Scientist: The target is a stress-response A/B barrel domain-containing protein from the Terrabacteria group: MIRHIFMATAKEGTPDEVINRKMDEMRAMKDSVPAIQAITVARNLGWAGPANVVTMTVDVKDKAGFDALLASPAHCEVADKAVEAFRTDNFVMAQIEL

The starting minibinder is: PSSDEARVAALVEEGSEAAAEEVLRIFRGMGPREIKAVIKRLHQTQPSAWWAMFNRMNKLPSEELRAFALRIQENLAR

Here is the predicted structure of the unmutated complex.
């Protein structure tokens, strides 16, 4: 099992409702991307680190599942529209083995 | 696929900072519809390499190249 971790910083002044809508669109990928075994999308609580960071974790079975996620129409739509709410200059991405 | 698109695919697989700069220089010679079509094909053929390349483009030292990469992202969002 592989956990893909994605962190994005919301652009300054982006309304909470816009950020929440983007987060819901990210969660909805679970319904259309068979490779997704589990997905979590949440805002940083801000106990340590900036509160305007959204974290997504996506679990896939292997590298083929990861590539299928990235190539999926749902992921491409979410990724293409990320610039509407998120800074594009400081995305953090990691893949870890579980 | 054009000879420019084949060069882009090879550079995306290489994945270096210099490769990222060269892909953007090649894209400058394309119209926005052609760039979008090439990127859509890269999502299908080299999804992880393309995503890594795109993230690198957004962090290039050249302000001009970063601004162009941002414009490409904004056009994809439309």

Colleague: Every structure and outcome here is a computed prediction, not a measurement.

Scientist: Is binding lower or higher after A77N, in the binder's fifth helix?

Colleague: Much lower, by prediction. A77 hydrogen-bonds through its backbone to target K81, while the variant has no reliable placement on the target. Asparagine may be too bulky where the backbone approaches so closely.

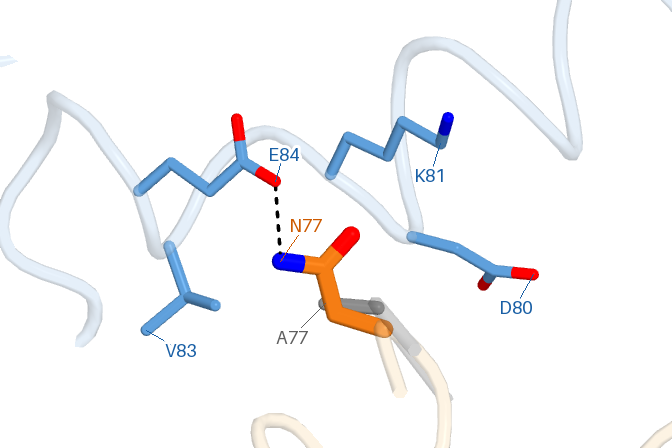
A77N beside target D80, K81, V83 and E84, with the old side chain gray, the new one orange and target residues blue. These views use one predicted model apiece and draw its polar contacts as dashes; the text counts only contacts that most of the models share.

Scientist: What does N58A, in the fourth helix, do to binding?

Colleague: It reduces predicted binding. N58 rests against target T88 and hydrogen-bonds to its backbone. Alanine's side chain cannot make that bond and touches target D89 instead. Binder K59 also loses its bond to the target F91 backbone, and new packing on F91 apparently fails to compensate.

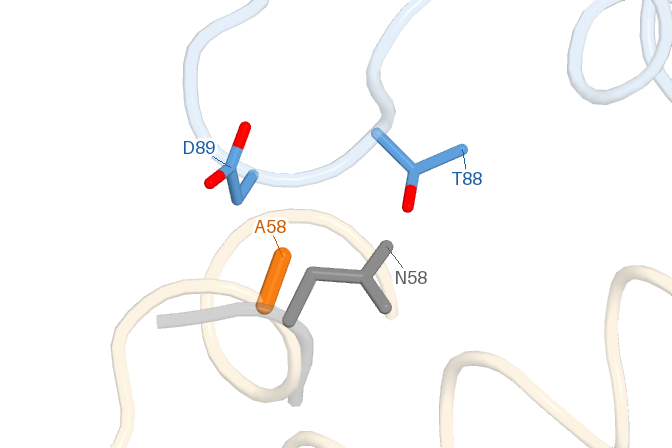
N58A with target T88 and D89.

Scientist: Would S48F, in the same helix, be expected to raise or lower binding?

Colleague: Lower it greatly, most likely. S48 fits against target F66 and hydrogen-bonds to D67. Phenylalanine removes the hydroxyl and probably overfills the space, and no convincing complex emerges.

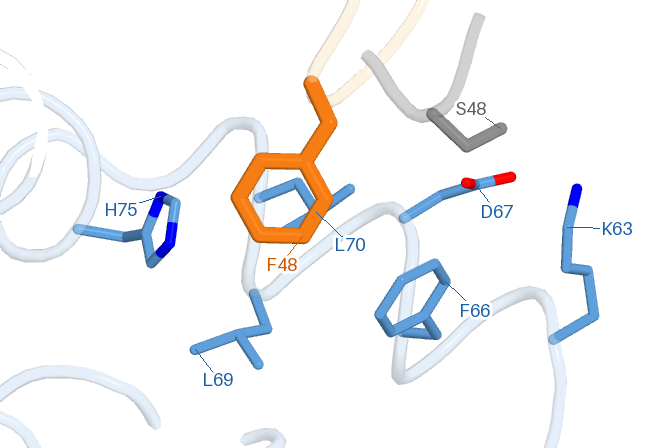
S48F laid onto the earlier design's pose, with target K63, F66, D67, L69, L70 and H75.

Scientist: With H43R in the third helix plus N58A, does the variant bind more tightly or more loosely?

Colleague: Far more tightly, in the prediction, and it becomes the running best. Arginine keeps histidine's contact with target C76 and adds a salt bridge to D80, while A58 again trades target T88 for D89. Since N58A alone is unfavorable, the long, positive arginine is the likely source of the gain. Both changes carry forward.

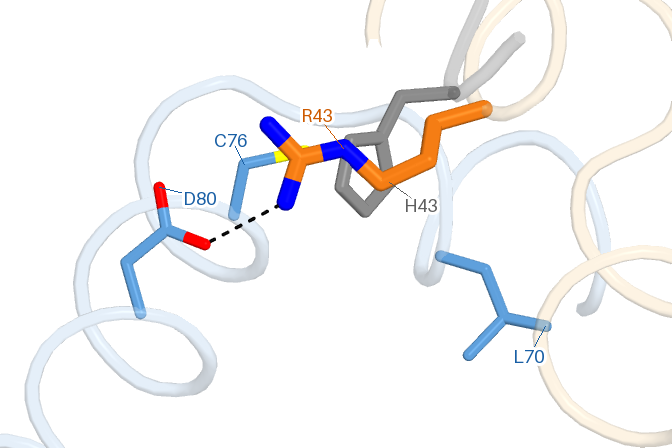
H43R with target L70, C76 and D80.

Scientist: Is binding lower or higher after Q73E, in the fifth helix?

Colleague: Predicted binding is lower. Q73 only grazes target A79 and D80. Glutamate hydrogen-bonds to the D80 backbone but brings a negative charge close to that acidic residue. Repulsion may outweigh the bond, and binder E74 also loses contact with target V83.

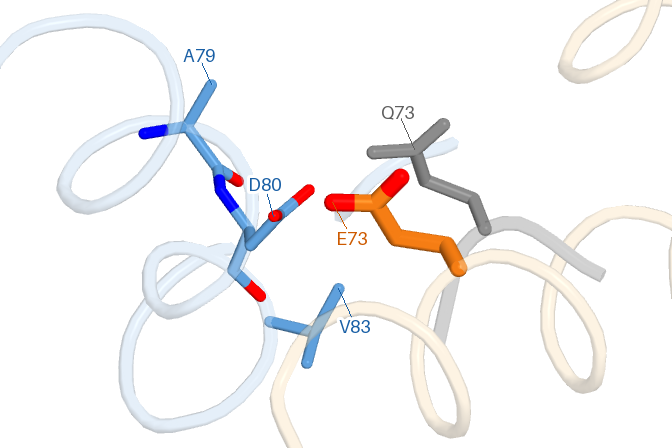
Q73E with target A79, D80 and V83.

Scientist: Sum up the effect of E74S with A77S, both in that helix.

Colleague: Reduced binding is predicted. S74 gives up glutamate's packing against target V83, while S77 lies against target D80 as alanine does in the running best. The shorter reach at 74 could matter, but the two changes cannot be separated.

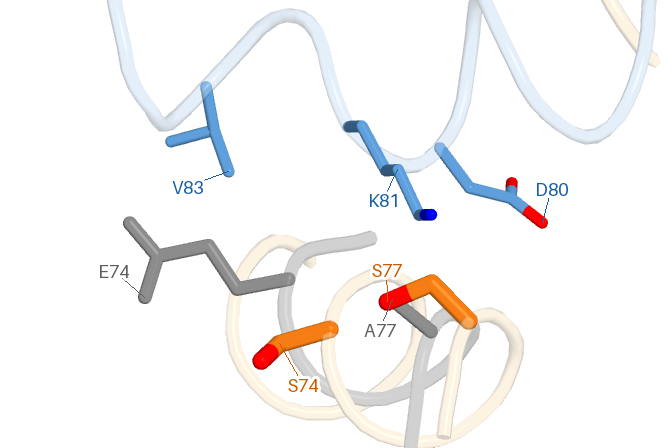
E74S and A77S with target D80, K81 and V83.

Scientist: Relative to the running best, would E74F raise or lower binding?

Colleague: Neither; it is expected to stay about the same. The ring leaves target V83 for T88 and F91, perhaps exchanging one contact patch for another of similar worth. E74 stays.

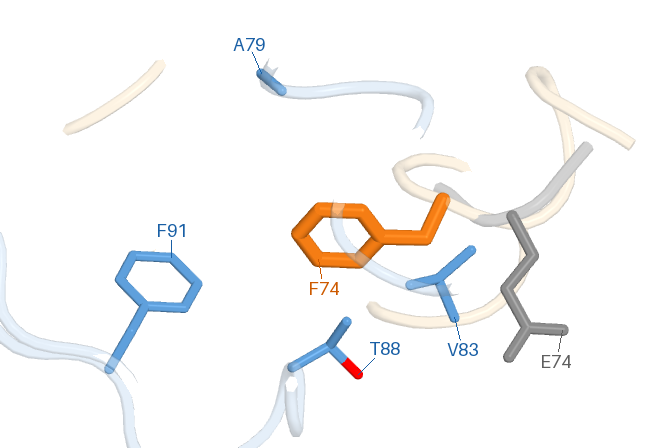
E74F with target A79, V83, T88 and F91.

Scientist: Does W51F, in the fourth helix, make binding tighter or looser?

Colleague: Tighter, as modelled, so F51 joins the running best. It keeps tryptophan's contacts with target L70 and A79 and adds H75. The smaller ring may let the helix settle better: binder N55 regains target M93, and binder K59 recovers its bond to the target F91 backbone, though some packing elsewhere is lost.

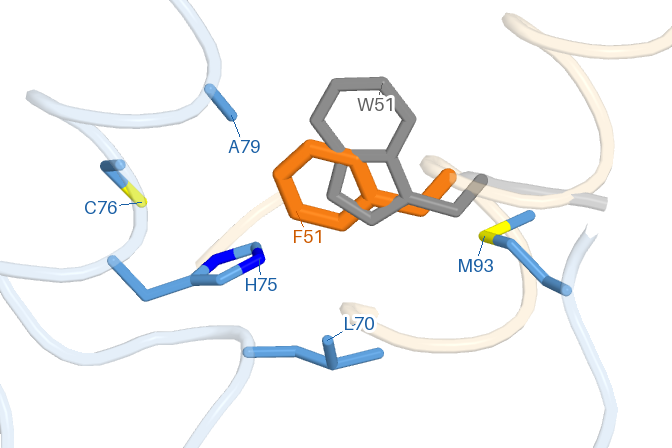
W51F with target L70, H75, C76, A79 and M93.

Scientist: Is binding lower or higher after E74Y?

Colleague: Neither; the prediction is essentially the same, and E74 stays. Glutamate now only brushes target V83. Tyrosine presses against it and hydrogen-bonds to target K11, so the contacts alone don't explain the lack of gain.

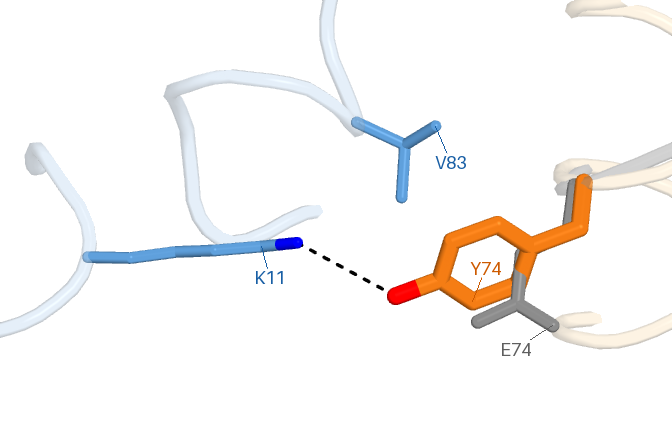
E74Y with target K11 and V83.

Scientist: What is the consequence of L70R, in the binder's fifth helix?

Colleague: Predicted binding is about unaltered, and leucine is retained. It only skims target V83 and T88, and arginine finds no lasting partner. This position seems peripheral in the running best.

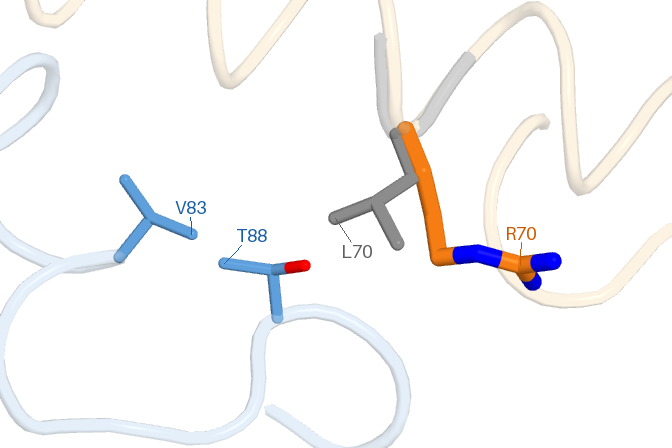
Binder L70R with target V83 and T88.

Scientist: Would Q73M together with A77K raise or lower binding?

Colleague: Lower it sharply, the prediction says. Q73 now hydrogen-bonds to the backbone of target A79 and D80 and lies against V83 and T88. Methionine lacks the amide and hardly reaches D80. K77 gains a salt bridge to target E84, where alanine makes only glancing contact. Lost bonds at 73 or crowding at 77 could be responsible.

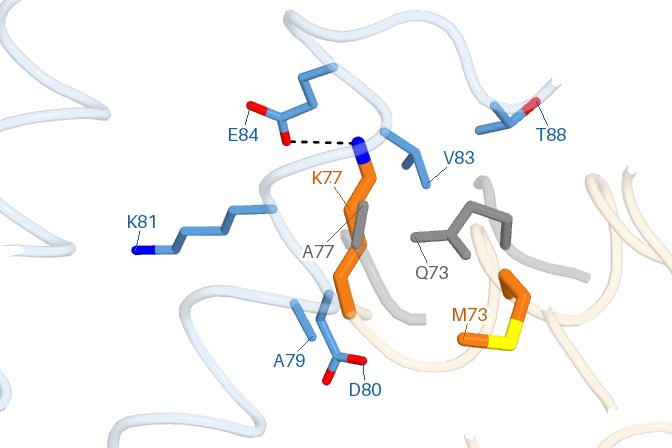
Q73M and A77K with target A79, D80, K81, V83, E84 and T88.

Scientist: Does the R43M variant bind more tightly or more loosely than the running best?

Colleague: Far more loosely, by prediction, with no dependable bound arrangement. Methionine is long enough that it might mimic arginine's packing against target C76, but it has no charge to pair with D80, which is probably the critical loss.

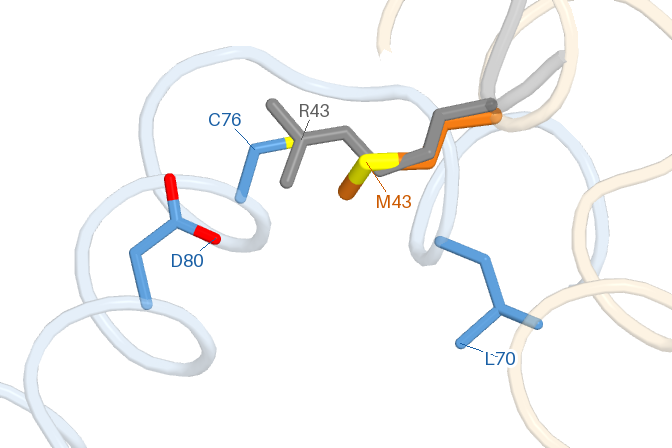
R43M with target L70, C76 and D80.

Scientist: Is binding lower or higher after N55D, in the fourth helix?

Colleague: Higher, as computed, and D55 enters the running best. Both side chains rest on target M93, so the contacts don't explain the gain. Aspartate has nearly the same shape, and its charge might help position binder K59 a helical turn away, but that is conjecture.

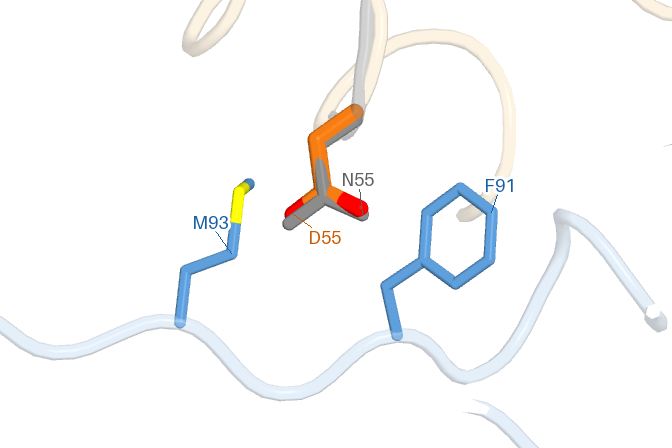
N55D with target F91 and M93.

Scientist: Summarise what F51W with D55W does to binding.

Colleague: Greatly reduced binding is predicted. W51 keeps phenylalanine's contacts, adding target C76 and a bond to the target L70 backbone. W55 extends beyond target M93 to L70 and F91. However, binder K59 loses target D89 and N90, and binder Q73 loses its bond to target D80. The large rings may displace their neighbors, though neither can be blamed alone.

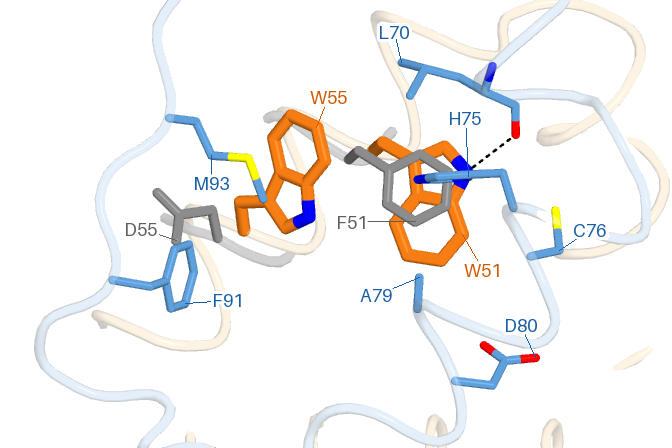
F51W and D55W with target L70, H75, C76, A79, D80, F91 and M93.

Scientist: Would R43F be expected to raise or lower binding?

Colleague: Lower it a great deal, most likely. The variant has no credible docked position. An aromatic ring offers surface for target C76 but cannot replace arginine's salt bridge to D80.

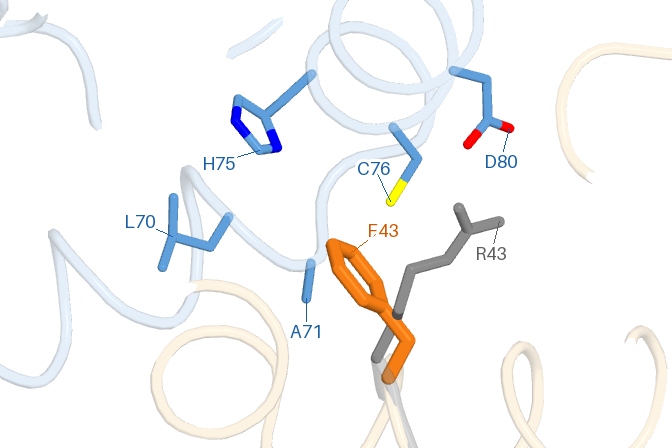
R43F laid onto the earlier design's pose, with target L70, A71, H75, C76 and D80.

Scientist: Does R43L give tighter or looser binding?

Colleague: Much looser predicted binding, again without a well-defined complex. Leucine is shorter than arginine and uncharged. As with methionine and phenylalanine, hydrophobicity near target C76 seems no substitute for pairing with D80.

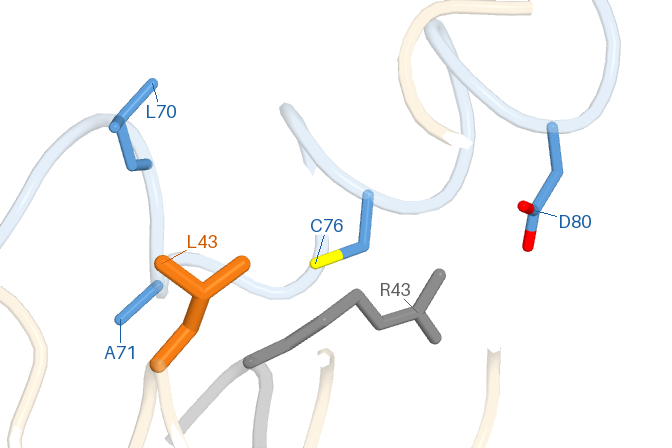
R43L with target L70, A71, C76 and D80.

Scientist: Is binding lower or higher after P47I, early in the fourth helix?

Colleague: Far lower, in the prediction. Proline nestles against target D67, L70 and A71, whereas the isoleucine variant cannot be placed with confidence. Proline's compact, rigid ring may both fit this surface and shape the start of the helix in a way a branched side chain cannot.

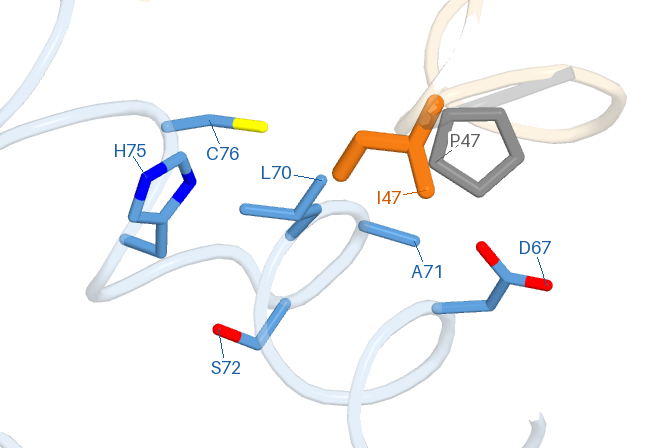
P47I laid onto the earlier design's pose, with target D67, L70, A71, S72, H75 and C76.

Scientist: Which design is best overall?

Colleague: The one carrying H43R, W51F, N55D and N58A, predicted to bind far better than the starting design: PSSDEARVAALVEEGSEAAAEEVLRIFRGMGPREIKAVIKRLRQTQPSAWFAMFDRMAKLPSEELRAFALRIQENLAR

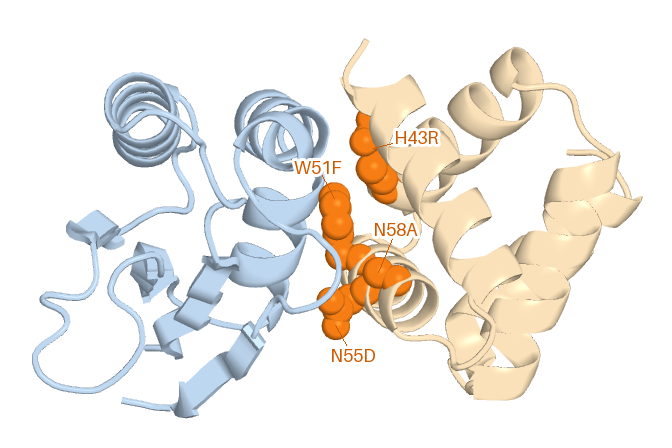
The final complex, with the target pale blue, the binder pale orange and side chains that differ from the start as orange spheres.

Scientist: What does this target want from a binder?

Colleague: The predictions favor arginine at binder position 43, lying against target C76 and pairing with D80. They favor compact residues facing target F66 to A71: proline at 47 and a small hydrogen-bonding serine at 48. At 51, phenylalanine suits the patch of target L70, H75 and A79 better than tryptophan, and at 55 aspartate is preferred to asparagine beside target M93.

The modelled interface also uses hydrogen bonds to the target's backbone, from binder K59 to F91 and from the neutral amide of binder Q73 to A79 and D80. Alanine appears to suit 77, while binder positions 70 and 74 tolerate the single changes tried without benefit.

The predictions argue against hydrophobic replacements at 43, larger side chains at 47, 48 or 77, a negative charge at 73 beside target D80, and paired tryptophans at 51 and 55. An added contact is no guarantee of better predicted binding, especially when existing hydrogen bonds are lost along the way.